# Designing a minibinder for a TIGR00725 family protein

An arginine stands out among the leucines, valines and alanines of a largely helical site on the target, a TIGR00725 family protein from Betaproteobacteria. A 64-residue minibinder faces it with two helices. All structures and outcomes here are computed, not measured.

Target: MPVGVIGPRVATEEQTRVAETIAHALARAGIAIVGGGKGGVMEAAARGAHRAGGVAIGLLPEDDAQRANRYLSVALPTGLGITRNSLIARSSLCLVAVGGGLGTLSEIALGLQWGKPVFAACDAPLVAGVETFASADVLLVRAARWLTMLA

Starting binder: SRERLRMIRELYEAQRELRRNAGGGASARRRRQVMNLRDYLLDRLEPEVTTPEEMDELRRVKAR

Co-folded model of the target and the binder:
Amino acid sequence: MPVGVIGPRVATEEQTRVAETIAHALARAGIAIVGGGKGGVMEAAARGAHRAGGVAIGLLPEDDAQRANRYLSVALPTGLGITRNSLIARSSLCLVAVGGGLGTLSEIALGLQWGKPVFAACDAPLVAGVETFASADVLLVRAARWLTMLA
Amino acid sequence: SRERLRMIRELYEAQRELRRNAGGGASARRRRQVMNLRDYLLDRLEPEVTTPEEMDELRRVKAR
């Protein structure tokens, strides 16, 4: 199962840098990335995975992939609009949230409901049960420890 | 910094946990992914450990 990297369609410079760093590290380790396939954090994560030579999967809200970012390995149009957020949460081994608003919050809530860890940075929505980290590297170390427990 | 050394300590502890929990084929892919992630993170973090005090602590972490 891939790791979901979620966040806003319009990202700050810090959100972009952190999302790209996290996705690059995971993809270089051989872990596929899944996201919304659009701009902002979604694009930064896909770019990080692409630059690592890894796999970036996008679940697009539209009926086609015309608005997909250019870094996806796989672009899957769903036609589900905003409700495609549930597929991102369901398909993910765990979630990494970098910033975000209501769309990101919906994915966090579903992830927690389905017993999936959520690791957060860059002012992602505050929700009970979500671990928040000051940097990409601290988050990645925590994710690595959690992945060890799954083995 | 102290945060960097804490992260490095956690990555070495993760490796020791993987060694203790080494399982059969079903976990082999996950084990490889975690080891690759650990190695990538250590390659980023260890070169930033430069002071004699930090290097002494790193040596102790590796000896555990």
């Amino acid at each position: 199962m891939p790791v979901g990297v979620i966040g806003p369609r319009v990202a700050t410079e810090e959100q972009t840098r952190v999302a790209e760093t996290i996705a690059h590290a995971l993809a270089r380790a051989g872990i596929a990335i899944v996201g919304g396939g659009k701009g902002g954090v979604m694009e930064a994560a896909a770019r990080g995975a692409h630059r690592a030579g890894g796999v970036a999967i996008g679940l697009l809200p539209e009926d086609d992939a015309q608005r997909a970012n250019r870094y996806l390995s796989v672009a899957l149009p769903t036609g589900l609009g905003i409700t495609r957020n549930s597929l991102i949460a369901r398909s993910s081994l765990c979630l990494v949230a970098v910033g975000g608003g209501l769309g990101t919050l919906s994915e966090i809530a579903l992830g927690l409901q389905w017993g999936k860890p959520v690791f957060a940075a860059c002012d992602a929505p505050l929700v009970a049960g979500v671990e928040t980290f000051a940097s990409a590297d601290v988050l990645l170390v925590r994710a690595a420890r959690w992945l060890t427990m799954l083995a | 910094s102290r945060e960097r050394l804490r992260m490095i300590r956690e990555l070495y502890e993760a490796q020791r946990e993987l060694r203790r929990n080494a399982g059969g084929g079903a976990s082999a892919r996950r084990r490889r992914q975690v080891m690759n992630l650990r190695d990538y993170l250590l390659d980023r973090l260890e070169p930033e450990v430069t002071t004699p005090e930090e290097m002494d602590e790193l040596r102790r972490v590796k000896a555990r």

Each candidate mutates the running best, initially the starting binder. Residues belong to the binder unless labelled as the target's.

## E10A+L18K+Y40K+R44K

E10 and R44 form salt bridges with target R145 and D137, L18 touches target T148, and Y40 hydrogen-bonds to target H24. Do these mutations strengthen, weaken or preserve predicted binding?

Result: They weaken it greatly, by this estimate, and the starting binder stays. No reliable binding arrangement emerges, so no single mutation can be blamed.

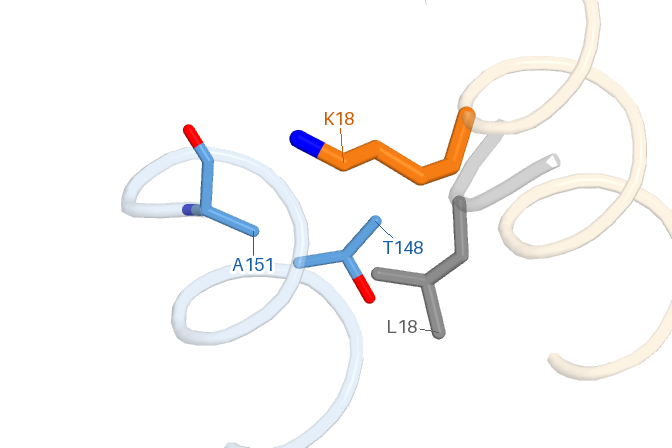
L18K overlaid on the earlier pose near target T148 and A151, with the old side chain gray, the new orange and target residues blue. Here and below, any dashes link polar atoms that lie close in one sampled model; only those that persist from model to model count as bonds in the text.

## R30F

R30, on helix 2, rests against target L147. True or false: with R30F, predicted binding falls below the running best's.

Result: False; it is predicted to bind better and becomes the running best. F30 contacts target L93, L147, L150 and A151, while A26 and R31 also reach target A151. The ring probably suits this hydrophobic patch better than a charge does, outweighing E17's lost salt bridge with target R145.

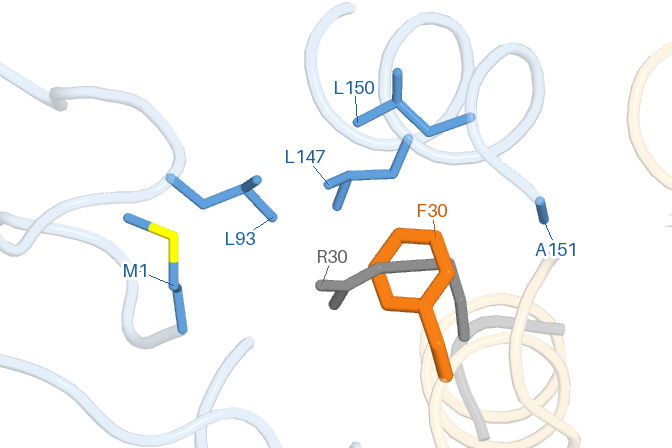
R30F beside target L93, L147, L150 and A151.

## F30A

F30 covers that leucine-rich target patch. Does F30A push predicted affinity up or down?

Result: Far down, so F30 stays. Alanine only grazes target A151, probably leaving the leucines uncovered. E17's salt bridge returns but does not compensate.

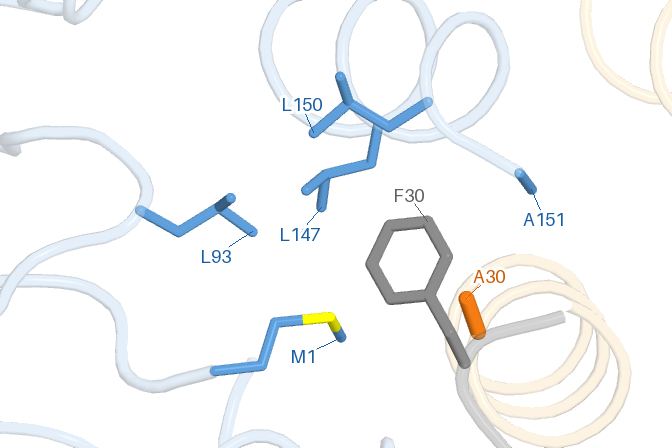
F30A beside target L93, L147, L150 and A151.

## E3V+F30V+V34H+L41I

E3 touches target V138, F30 the leucine patch, V34 target L147 and T148, and L41 target L140 and V141. If we make these mutations, do we lose predicted affinity?

Result: Yes, it falls sharply, and the candidate is dropped. Its placement is uncertain; shrinking F30 while putting polar histidine nearby may spoil the hydrophobic fit.

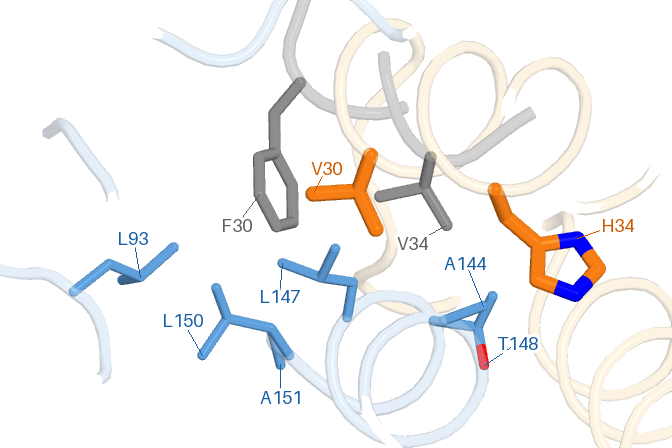
V34H and F30V near target L93, L147 and T148.

## L11I+E17N+L41E+L45M

L11 and L41 meet target V141, E17 touches target T148, and L45 target D137. Is this variant predicted to hold on any differently?

Result: Yes, it is predicted to lose much of its hold and is discarded. No dependable complex is modelled. L41E, a charge facing hydrocarbon, is a plausible but unisolated cause.

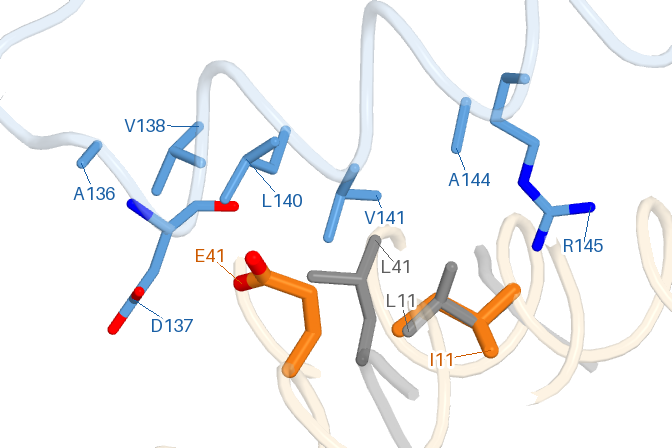
L41E and L11I near target L140 and V141.

## E10S+E17Q+A28P+E48Q

E10 touches target V141 and pairs with target R145, and E17 meets target T148. A28 and E48 make no lasting contact. Will predicted binding strengthen, weaken or hold?

Result: It strengthens, by this estimate, and all four mutations join the running best. S10 makes a backbone hydrogen bond with target R145, Q17 stays against target T148, and P28 and Q48 remain uninvolved. N21 now hydrogen-bonds to the backbone of target T148 and, like V34, reaches target A151. Closer seating may explain the gain, but credit cannot be divided.

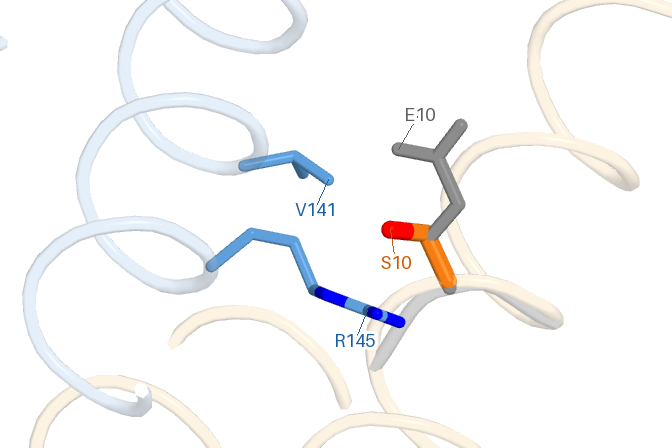
E10S beside target V141 and R145.

## R64Q

R64, the binder's last residue, has no stable target contact. True or false: R64Q lowers predicted affinity.

Result: False; it is predicted to bind about as well, and R64 stays. Q64 likewise lies outside the interface. Y40 gains a hydrogen bond to target H24, without evident benefit.

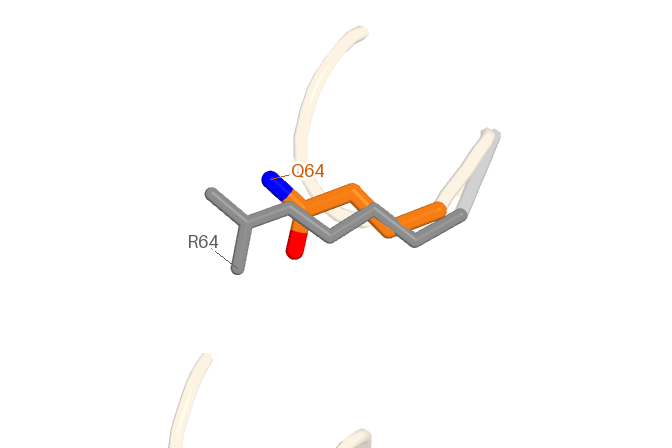
R64Q, with no target residue close enough to draw.

## S10I

S10, on helix 1, touches target R145 and makes a backbone hydrogen bond with it. Does S10I move predicted affinity up or down?

Result: Neither direction, it seems, so S10 stays. Isoleucine contacts target V141 and R145, but the hydrogen bond and E13's salt bridge disappear. Added packing may offset those losses.

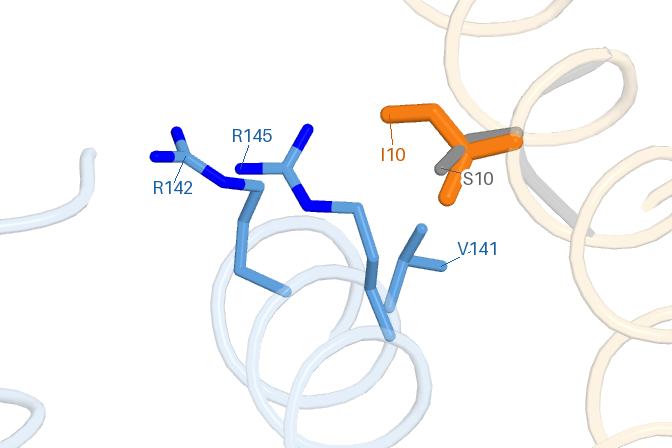
S10I beside target V141, R142 and R145.

## R20A

R20, on helix 1, does not consistently touch the target. Does R20A cost predicted affinity?

Result: No, predicted affinity is kept, and the running best is unchanged. Alanine makes no contact either, suggesting this side chain contributes little.

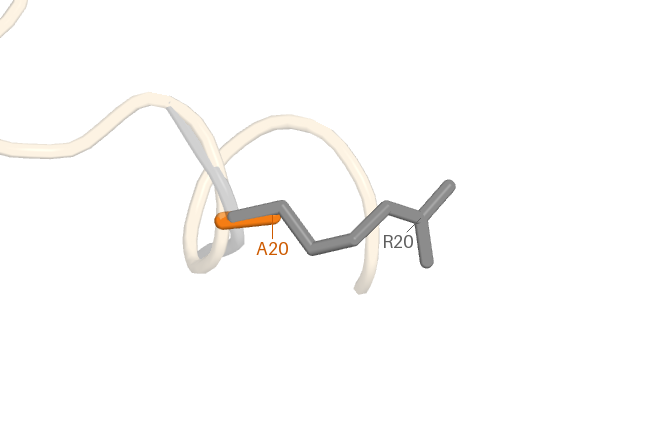
R20A, with no target residue nearby.

## R44S

R44 lies against target D137 in a salt bridge. With R44S, does the modelled hold change?

Result: Not really; it is much as before, and R44 stays. Both position 44 and L45 lose touch with target D137. The bridge may add little because water competes for charged groups at interface edges.

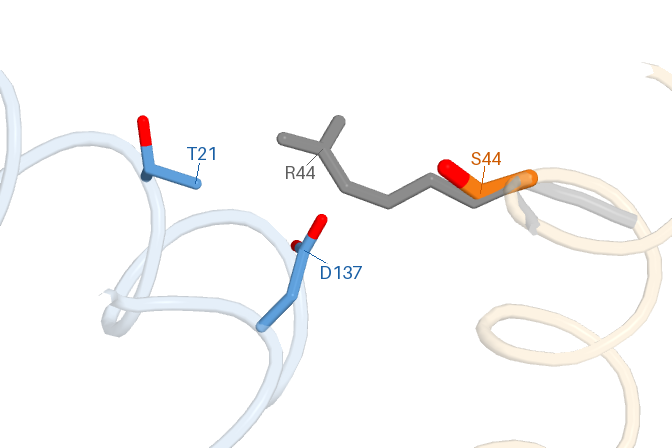
R44S near target T21 and D137.

## A14M

A14 touches target T148. What is your estimate: does A14M strengthen, weaken or preserve binding?

Result: It preserves it, by this estimate, and is not adopted. Methionine additionally reaches target A144 and R145. Its flexible chain apparently fits, but more contact need not mean improvement.

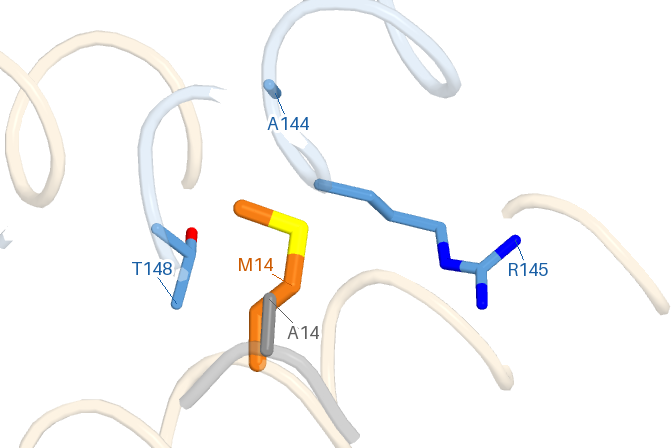
A14M beside target A144, R145 and T148.

## Q17K+N21I+V34Q+L45M

Q17, N21 and V34 gather around target T148, whose backbone N21 hydrogen-bonds; L45 touches target D137. True or false: this candidate is predicted to bind less well.

Result: True, far less well in the prediction, so it is dropped. No trustworthy arrangement emerges. Removing N21's hydrogen-bonding group and making V34 polar could both contribute.

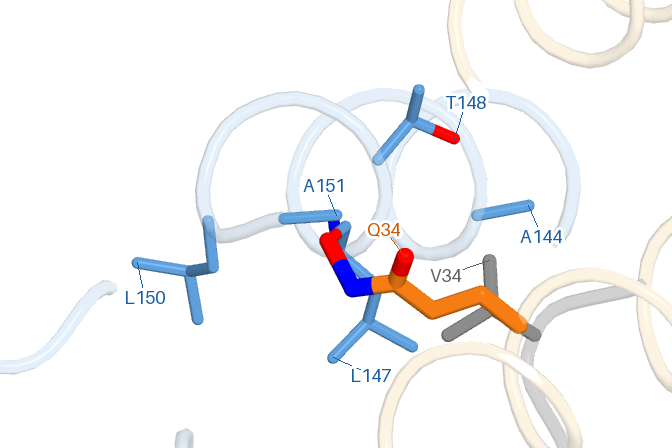
V34Q near target L147, T148 and A151.

## E13N

E13 forms a salt bridge with target R145. Which way does E13N push predicted affinity?

Result: Neither way, apparently, and E13 stays. Asparagine makes no lasting contact, and S10 also lets go of target R145. Engaging this prominent arginine therefore looks optional.

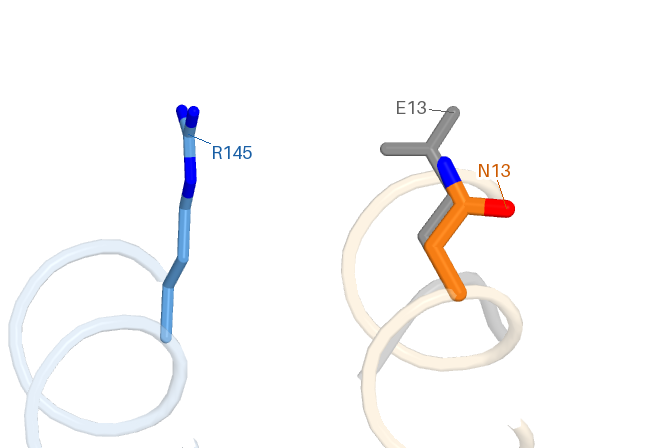
E13N beside target R145.

## A14M+F30D+Y40E+R44H

A14 touches target T148, F30 the leucine patch, Y40 target A25 and R28, and R44 target D137. Do these mutations lose predicted affinity?

Result: Yes, it falls, and the running best stands. M14 extends to target A144 and R145, E40 retains tyrosine's partners, and H44 hydrogen-bonds to target D137. D30 leaves the patch, the likeliest cause given the F30A result.

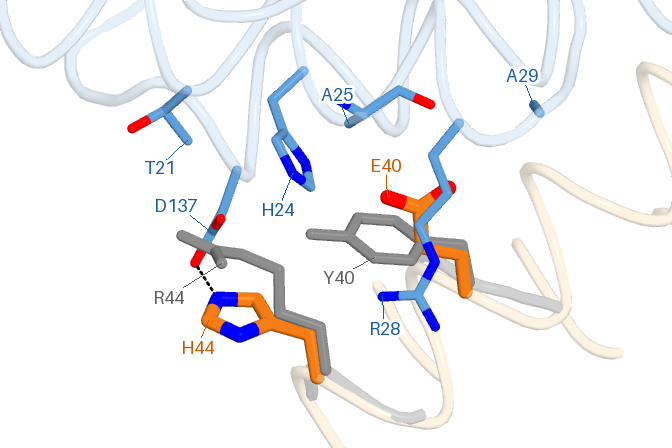
Y40E and R44H near target A25, R28 and D137.

## R29T+Q33Y+N36Y+Y40W

R29 makes no regular contact, Q33 hydrogen-bonds to the backbone of target G30, N36 touches target A29, and Y40 target A25 and R28. Does this variant's modelled grip differ?

Result: Yes, it is predicted to loosen, and the candidate is set aside. The new rings all touch the target, but Q33's hydrogen bond vanishes and V34, L37 and L45 lose contacts. Extra bulk may prop helix 2 away.

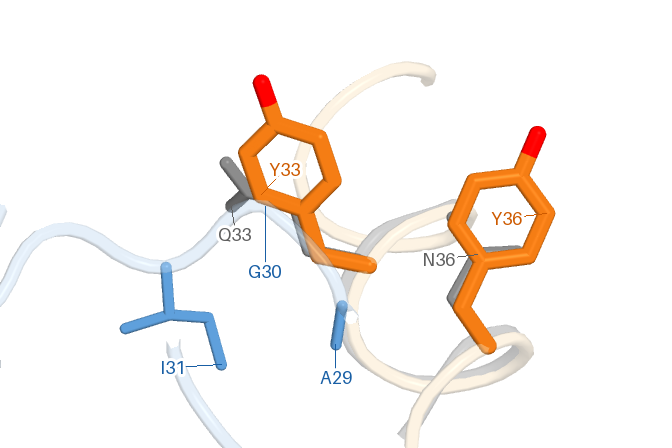
Q33Y and N36Y beside target A29, G30 and I31.

## E3H+A14L+R29Y+R31M

E3, A14 and R31 touch target V138, T148 and A151 respectively, while R29 stays clear. Is predicted binding stronger, weaker or preserved?

Result: Much weaker, by this estimate, so nothing carries forward. H3 and M31 keep the same partners, and Y29 brushes target G30. L14 trades target T148 for A144 and R145, while S10 and E13 release that arginine. These contacts do not readily explain so large a drop.

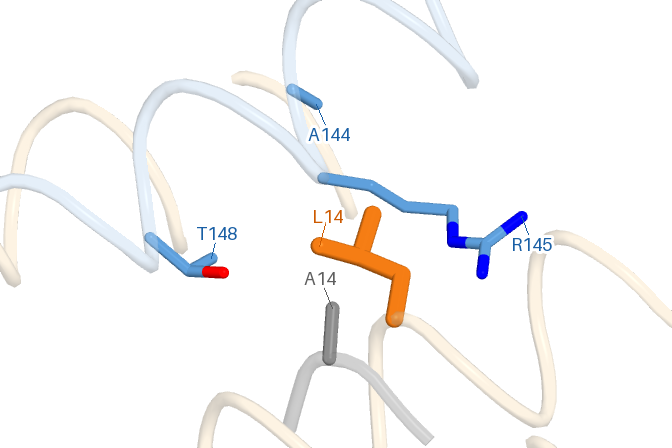
A14L beside target A144, R145 and T148.

## L41D

L41, on helix 2, sits against target L140 and V141. True or false: L41D reduces predicted affinity.

Result: True; it is predicted to bind far less well, and L41 stays. The binder can no longer be placed reliably. Burying a carboxylate against hydrocarbon is probably too costly, consistent with the earlier candidate containing L41E.

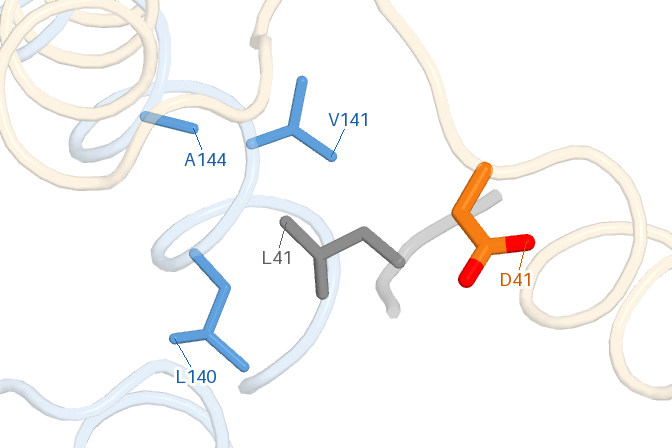
L41D overlaid on the earlier pose near target L140, V141 and A144.

## E3L+E13K+L37V+R44K

E3 touches target V138, and L37 spans target A25, L26, A29 and A144. E13 and R44 pair with target R145 and D137. Does predicted affinity go up or down?

Result: Steeply down, and the candidate is dropped. K44 keeps its salt bridge, K13 disengages, L3 only skims target V138, and V37 retains just target A29. Shortening L37 is a likely contributor, although lysine may also repel target R145.

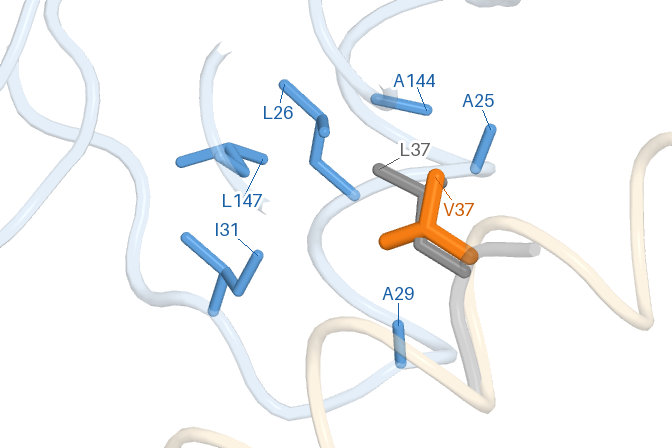
L37V near target A25, L26, A29 and A144.

## S10E+Q17E+P28A+F30R

S10 meets target R145, Q17 target T148 and F30 the leucine patch; P28 has no lasting contact. If we restore the starting residues here, do we lose predicted affinity?

Result: Yes, a great deal, and the running best stands. E10 regains its salt bridge, but R30 misses target L93 and L150, E17 barely reaches target T148, and N21's hydrogen bond disappears. Hydrophobic coverage seems to matter more than the restored charge pair.

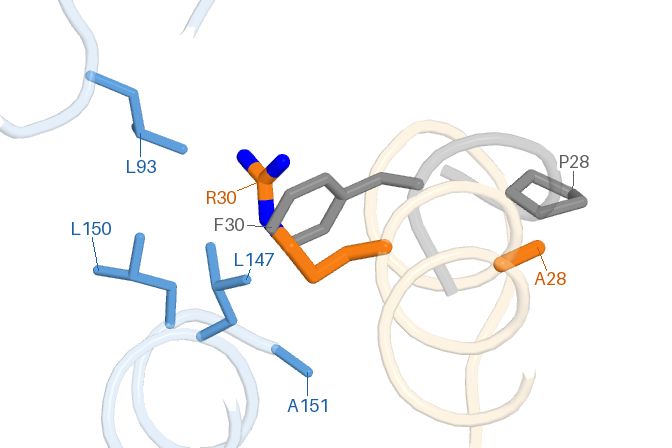
F30R and P28A, with target L93, L147, L150 and A151.

## The final design

The overall best carries E10S+E17Q+A28P+R30F+E48Q. It is predicted to bind far better than the starting binder, with a confidently modelled interface.

Final binder: SRERLRMIRSLYEAQRQLRRNAGGGASPRFRRQVMNLRDYLLDRLEPQVTTPEEMDELRRVKAR

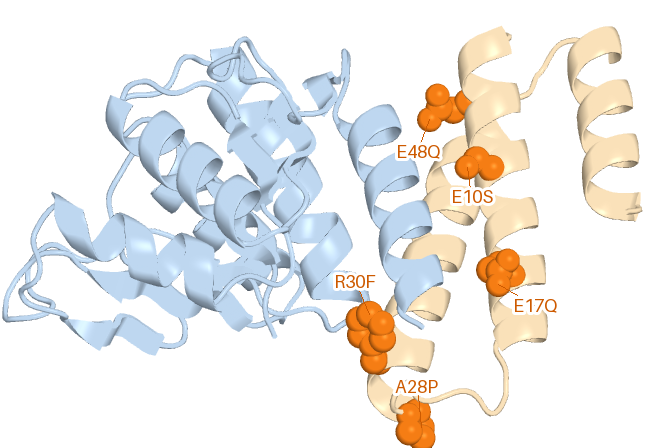
The final complex, target pale blue and binder pale orange, with mutated side chains as orange spheres.

## What this target wants

The predictions favor a hydrophobic face on helix 2. The clearest evidence supports a large nonpolar side chain at position 30, such as phenylalanine, covering target L93, L147, L150 and A151, and leucine at 41 against target L140 and V141. Mutations tested only in groups also suggest keeping V34 and L37 between them, and the backbone-seeking amides of N21 and Q33.

Positions 10, 13 and 44 appear tolerant, and their salt bridges individually dispensable. Position 14 accepts methionine, while 20 and 64 seem to matter little. The predictions discourage small or charged residues at 30, acids at 41 and, less certainly, crowding positions 33, 36 and 40 with large rings together.